# Shaping a nanobody against a bacterial GNAT acetyltransferase

The starting design is a 115-residue nanobody that meets its target, a bacterial acetyltransferase of the GNAT family, with its framework and all three CDR loops.

Target: MKNEIIAKTKVIPATLDDYPIVRNMAQLYIYDASRGCGFSLNKQGLYQYRDYKEYFENSDRAAYIVKVENELAGFVLLNKVCAYAESEWNVGEFFILSKFQGQGVGKEVAKKVWQLHPGKWEVPVVPQNRSALVFWRSIISNVTNNQYKEEMKDVERGQDQVQRVIFSFAVL

Starting nanobody: QVQLVESGGGLVQAGGSLRLSCAASGFDLSLAPAYWYRQAPGKEREWVAAISRSGSYTEYADSVKGRFTISRDNAKNTVYLQMNSLKPEDTAVYYCYVRYKKGYWGQGTQVTVSA

The two are predicted to dock like this:
Amino acid sequence: MKNEIIAKTKVIPATLDDYPIVRNMAQLYIYDASRGCGFSLNKQGLYQYRDYKEYFENSDRAAYIVKVENELAGFVLLNKVCAYAESEWNVGEFFILSKFQGQGVGKEVAKKVWQLHPGKWEVPVVPQNRSALVFWRSIISNVTNNQYKEEMKDVERGQDQVQRVIFSFAVL
Amino acid sequence: QVQLVESGGGLVQAGGSLRLSCAASGFDLSLAPAYWYRQAPGKEREWVAAISRSGSYTEYADSVKGRFTISRDNAKNTVYLQMNSLKPEDTAVYYCYVRYKKGYWGQGTQVTVSA
Repeated sequence: MKNEIIAKTKVIPATLDDYPIVRNMAQLYIYDASRGCGFSLNKQGLYQYRDYKEYFENSDRAAYIVKVENELAGFVLLNKVCAYAESEWNVGEFFILSKFQGQGVGKEVAKKVWQLHPGKWEVPVVPQNRSALVFWRSIISNVTNNQYKEEMKDVERGQDQVQRVIFSFAVL
Repeated sequence: QVQLVESGGGLVQAGGSLRLSCAASGFDLSLAPAYWYRQAPGKEREWVAAISRSGSYTEYADSVKGRFTISRDNAKNTVYLQMNSLKPEDTAVYYCYVRYKKGYWGQGTQVTVSA
């Protein structure tokens, strides 16, 4: 039942010992995302991914493991790389394993993370990812009682400018 | 230099209570959430409780919910774990964990619950 799964959903701080687990789940995350973004495999059959290790070593980042009834269910990576100066936190990566999707787990995880880190938040979404836009808009509008901004912005990604829909809001 | 020091562990009979403290030095504990973990002999370290930096939000592992209470006193730069209705399966080394710039662990404090 959805209520039982939500009640058994935990957001657990990831330690350096969890880095290999998060690295492995990242392959699933990138596969899931590739439907909208078209990522390529390397010669070893792996997706090339950003340096996840910095989320365990760098000062302005946080990492969480998601579990449902002690079963690995995803991860969340947070940073402070924000499009707006007043923002304090950015949801960098957000992954829920497919068997737990569509059951309220993602919403519960987002709420728990925001409650652990109250303040000014951003969630950037690739404009072409319509399902992510619907998901984040629904959750953020509900949590903030429609007190949020949703704007298209050009942001830096390495040496390139890319477009993102930026949700910005406050959590008490 | 950042340091976390746990205290308050010991031997207690089942049904008893203990209060653990985690004192921080070298940084302001109010800037970050804090966590308690435990590690029983032969087991992996497991998460026990979390508290937001203000103390307004707490969360617990199912195995301790209703029996343990995490709290903080930011003026004293200290995090606490009140452990009530202790059971032999709560026997473990208890660790304080804070993520501020990087992850910091305390040295741990032994809790032993006799039947």

All structures and outcomes here come from computation, and none from experiment. Numbering is sequential along each chain, with no antibody scheme applied.

The nanobody's Tyr35, Tyr37 and Trp47 gather around target Pro13. Its CDR2 lies against the helix bearing target Lys112, Gln115 and Leu116, while CDR3 reaches target Thr15 and the region around Ser59. Each round changes the template, meaning the best design so far.

## Round 1: P33N/S52E/Y57D

What happens with asparagine in CDR1 and two acids in CDR2?

Result: The calculation strongly disfavors the variant and finds no reliable pose. In the template, Pro33 rests on target His117, Ser52 on Leu116, and Tyr57 on Gln115 and Leu116. Charges may suit this uncharged patch poorly, though no single change can be blamed.

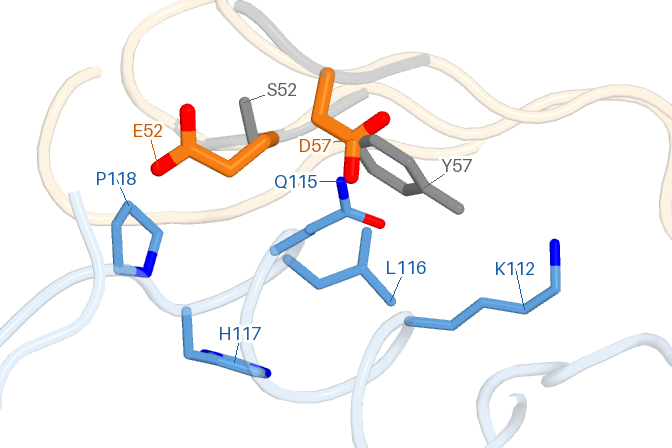
Y57D and S52E overlaid on the template's pose near target Gln115 and Leu116, with old side chains gray, new ones orange and target residues blue. Throughout, dashed lines are the polar contacts of just the one model drawn; the text goes by what most predictions agree on, which may be fewer bonds.

## Round 2: S52N

How does asparagine fare at this CDR2 position?

Result: It makes a better predicted binder and becomes the template. Asn52 keeps serine's contact with target Leu116 and adds a hydrogen bond to the Gln115 backbone, probably because its amide reaches farther than a hydroxyl.

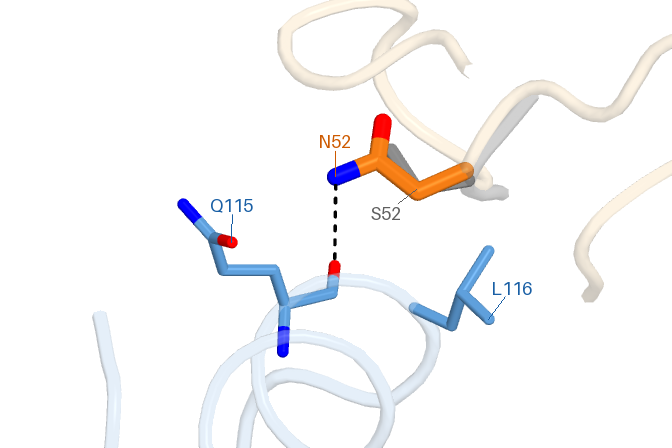
S52N beside target Gln115 and Leu116.

## Round 3: A50M/N52H/K101R

What about two bulkier CDR2 residues and an arginine in CDR3?

Result: The modelled interaction gets much weaker, with no trustworthy placement. Ala50 only grazes target Leu116, Asn52 bonds to the Gln115 backbone, and Lys101 pairs backbones with target Ser59. Crowding near Leu116 is one possible cause.

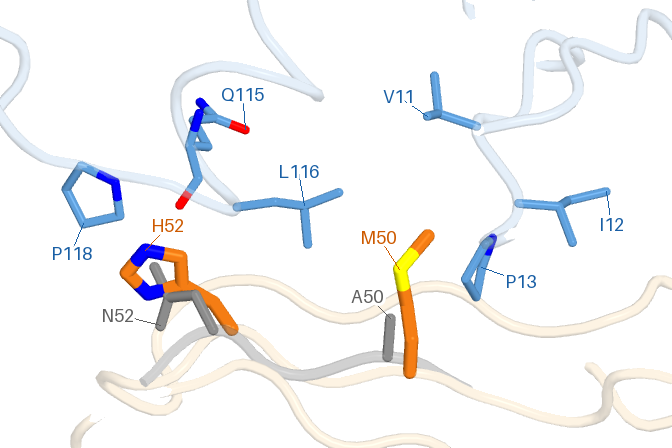
N52H and A50M near target Pro13, Gln115 and Leu116.

## Round 4: P33I/N52L/Y57S

Suppose positions 33 and 52 become aliphatic and position 57 shrinks?

Result: This is a far poorer predicted binder, and its pose is uncertain. Leucine cannot make Asn52's side-chain hydrogen bond. Serine lacks the reach of Tyr57, which bonds to target Lys112 and covers Gln115 and Leu116. Either loss could matter, as could replacing Pro33.

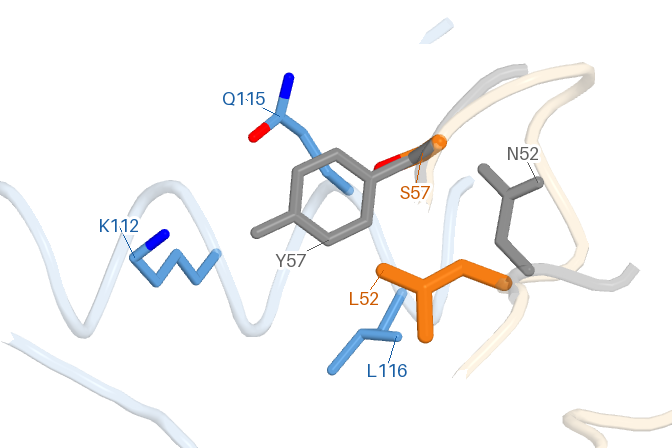
N52L and Y57S overlaid on the template's pose near target Lys112, Gln115 and Leu116.

## Round 5: E59K

What does reversing a CDR2 charge do?

Result: The change is heavily disfavored, leaving no dependable pose. The nanobody's Glu59 forms salt bridges with target Lys10 and Lys112, so a lysine here presumably turns attraction into repulsion.

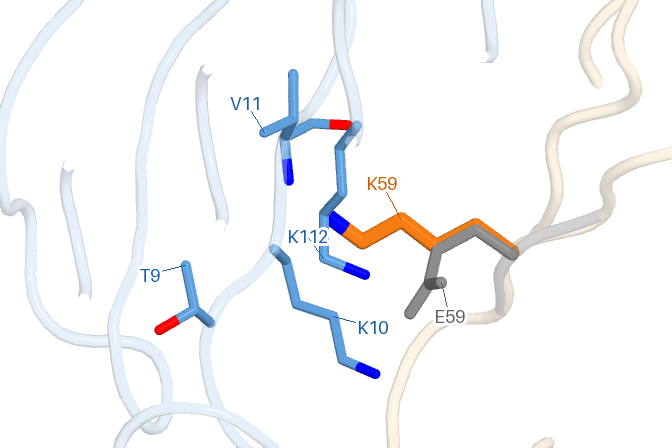
E59K overlaid on the template's pose near target Lys10 and Lys112.

## Round 6: S30P

How does a proline at CDR1 position 30 compare?

Result: Predicted binding is about the same, and the template stays. Neither residue touches the target consistently. The nanobody's Arg53 gains a hydrogen bond to the backbone of target Pro118, without evident benefit.

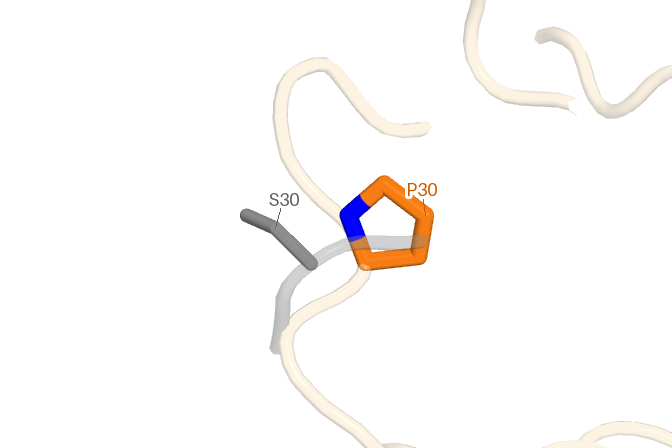
S30P, with the template overlaid on the variant's pose and no target residue near enough to draw.

## Round 7: P33G

And glycine at CDR1 position 33?

Result: The modelled interaction becomes far weaker, and no convincing pose emerges. Glycine removes the ring that rests on target His117 and probably loosens the loop as well.

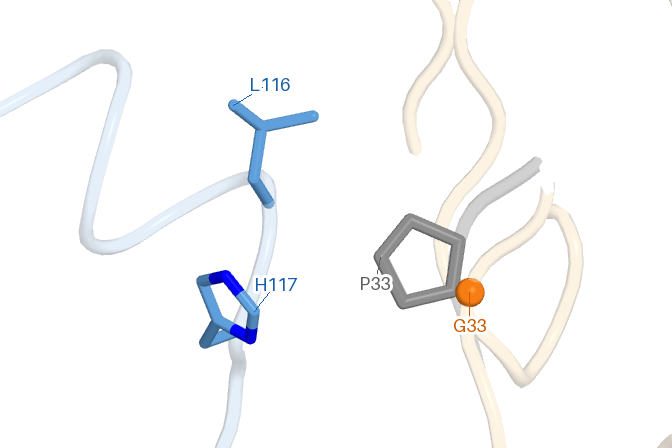
P33G near target Leu116 and His117.

## Round 8: Y35F

What follows from removing a hydroxyl in CDR1?

Result: The calculation favors the change, and it joins the template. Phe35 still lies against target Pro13 but gives up the hydrogen bond to Tyr64. Perhaps burying that hydroxyl costs more than its bond repays.

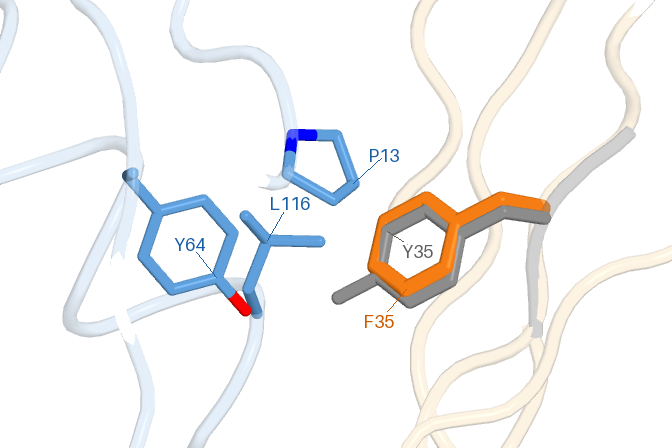
Y35F among target Pro13, Tyr64 and Leu116.

## Round 9: P33F/F35M/K101R

How do two hydrophobic swaps in CDR1 fare alongside arginine in CDR3?

Result: They yield a much poorer predicted binder that cannot be placed reliably. The rings against target His117 and Pro13 are both replaced, as is the lysine beside target Ser59. The first two surfaces may need a particular shape, but the effects cannot be separated.

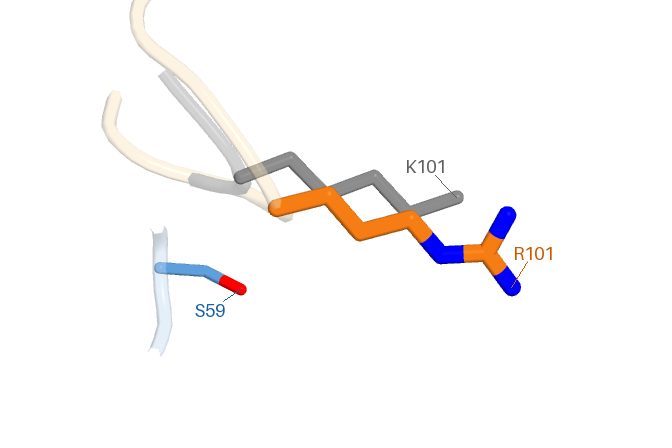
K101R beside target Ser59.

## Round 10: P33V

What does valine do at position 33?

Result: The modelled interaction gets weaker. Val33 only brushes target Leu116 and His117, whereas proline sits against His117. The nanobody's Tyr37 gains contact with target Pro13, yet the variant still trails. Similar size apparently cannot replace proline's shape and rigidity.

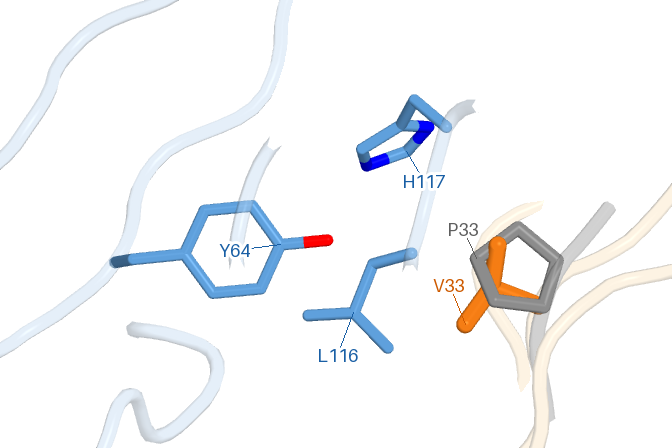
P33V near target Tyr64, Leu116 and His117.

## Round 11: Y97N

What if a CDR3 tyrosine becomes asparagine?

Result: The variant is a poorer predicted binder. Tyr97 leans on target Thr15, while Asn97 makes no lasting contact, probably because it is too short.

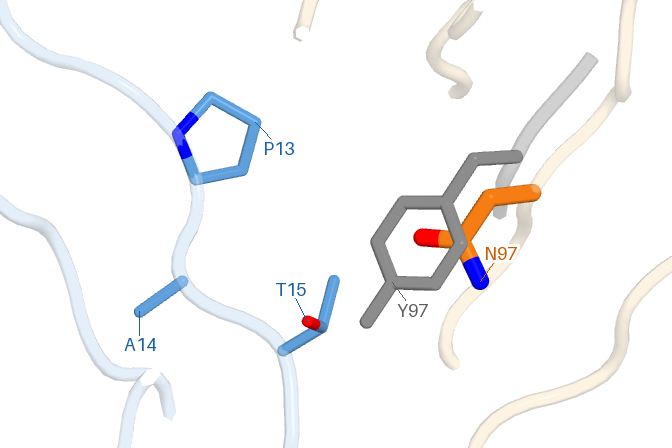
Y97N near target Pro13, Ala14 and Thr15.

## Round 12: Y57D/R99I/K101R

How does an acid in CDR2 combine with two CDR3 changes?

Result: The combination is strongly disfavored by the calculation. Asp57 just skims target Gln115, where tyrosine covers Lys112, Gln115 and Leu116. Ile99 contacts target Pro13 and Tyr64, giving up arginine's contact with Phe56 and its bonds to the backbones of Tyr55, Asn58 and Arg61.

Arg101 shifts the backbone pairing from target Ser59 to Asp60 and adds a salt bridge there. Phe35 and Arg53 also gain contacts, with target Leu116 and Pro118 respectively. These gains apparently cannot offset the losses.

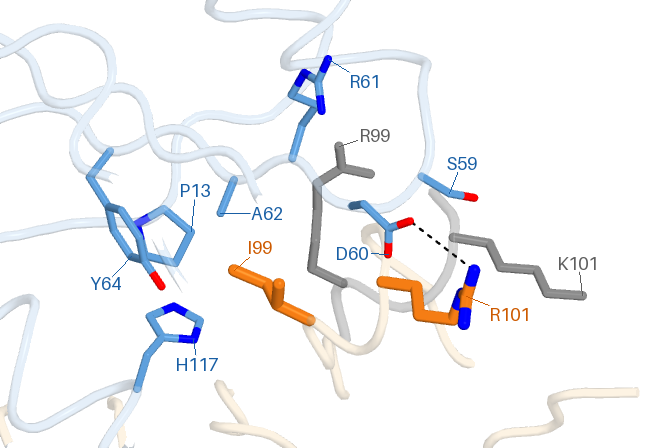
R99I and K101R near target Pro13, Ser59, Asp60 and Tyr64.

## Round 13: E59Y

What about an aromatic residue at nanobody position 59?

Result: The modelled interaction weakens sharply. Tyr59 bonds to the backbone of target Val11 and touches Val11 and Leu116, but both salt bridges vanish, along with Tyr60's backbone bond to target Lys10. Taken with E59K, this suggests that the negative charge matters.

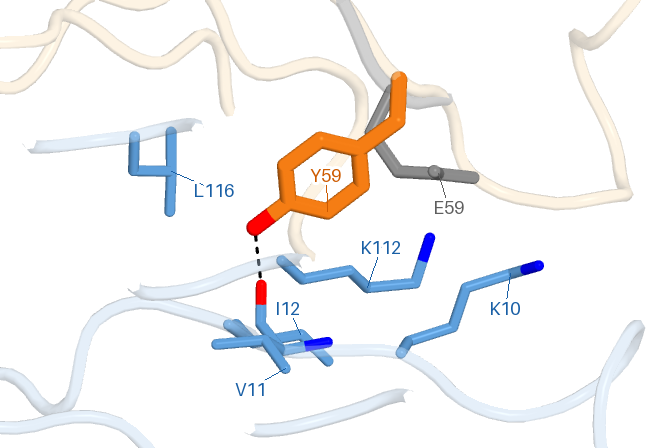
E59Y among target Lys10, Val11, Lys112 and Leu116.

## Round 14: Y57S/K101Q/K102M

Suppose position 57 becomes serine and two CDR3 lysines turn neutral?

Result: This is a much poorer predicted binder, with no settled pose. Tyr57's cover of the target helix goes, together with the positive charges near target Ser59 and Glu57. Lys101 bonds through its backbone and Lys102 hardly makes contact, so the tyrosine is a plausible but unproven cause.

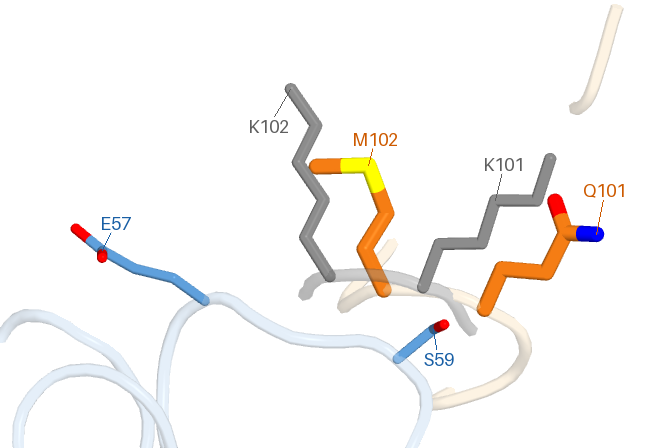
K101Q and K102M near target Glu57 and Ser59.

## Round 15: R53K/S54Y/R99Q

How do neighboring CDR2 changes fare with glutamine in CDR3?

Result: The modelled interaction gets stronger, and all three enter the template. Position 53 has no stable contact before or after. Tyr54 reaches target Pro118, which serine does not. Gln99 drops arginine's backbone bonds and only grazes target Pro13, Ala14 and residues 62 to 64. An aromatic ring against proline could explain the gain, but no variant tests it alone.

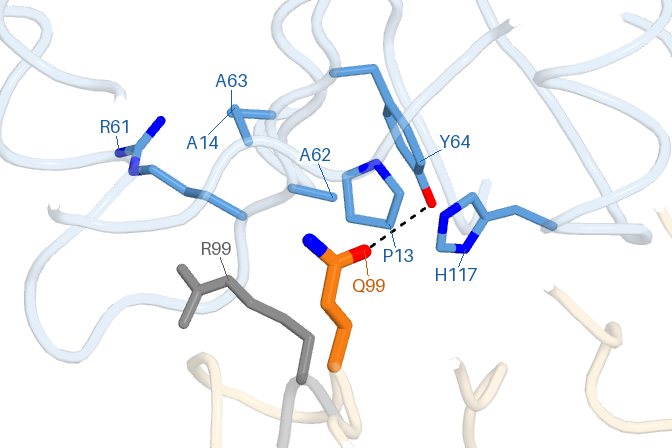
R99Q near target Pro13, Ala14 and Tyr64.

## Round 16: P33F/Y57F/Y97N

What happens with one change in each CDR?

Result: The calculation disfavors this set by a wide margin. Phe33 still meets target His117, and Phe57 keeps Gln115 and Leu116 but loses Lys112. Asn97 leaves target Thr15, and target Lys10 loses its bonds to the nanobody's Glu59 and Tyr60. Y97N is disfavored alone, though the other changes may add to the cost.

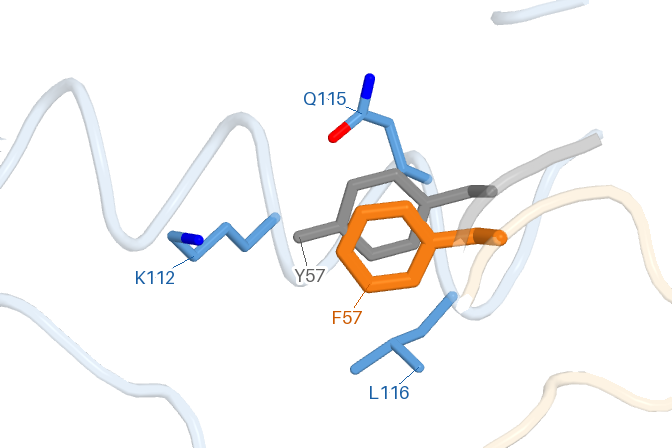
Y57F beside target Lys112, Gln115 and Leu116.

## The final design

The best design comes from round 15 and carries Y35F/S52N/R53K/S54Y/R99Q. It is a far better predicted binder than the start, and its interface is modelled with confidence.

Final nanobody: QVQLVESGGGLVQAGGSLRLSCAASGFDLSLAPAFWYRQAPGKEREWVAAINKYGSYTEYADSVKGRFTISRDNAKNTVYLQMNSLKPEDTAVYYCYVQYKKGYWGQGTQVTVSA

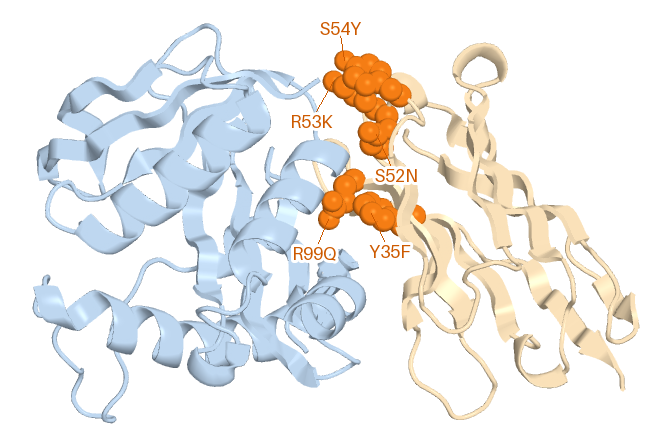
The final complex, with the target pale blue, the nanobody pale orange and side chains that differ from the start as orange spheres.

## What this target wants

The predictions favor an acid at nanobody position 59, between target Lys10 and Lys112, with Asp62 also pairing with Lys10. Around target Pro13 they favor aromatic rings: Tyr37, Trp47 and, at position 35, phenylalanine over tyrosine. Target His117 is best matched by Pro33, and target Thr15 by Tyr97 alongside Trp105.

Along the target helix, they favor Asn52, whose amide reaches the Gln115 backbone. Tyr57 over that helix and Tyr54 against target Pro118 also belong to the best design, though neither is tested alone.

The changes to avoid, by these predictions, are removing the charge at 59, replacing Pro33 and shortening Tyr97. Every combination that replaces Tyr57 also fares poorly. Extra contacts are no guarantee of a gain, and a design can improve while giving up a hydrogen bond.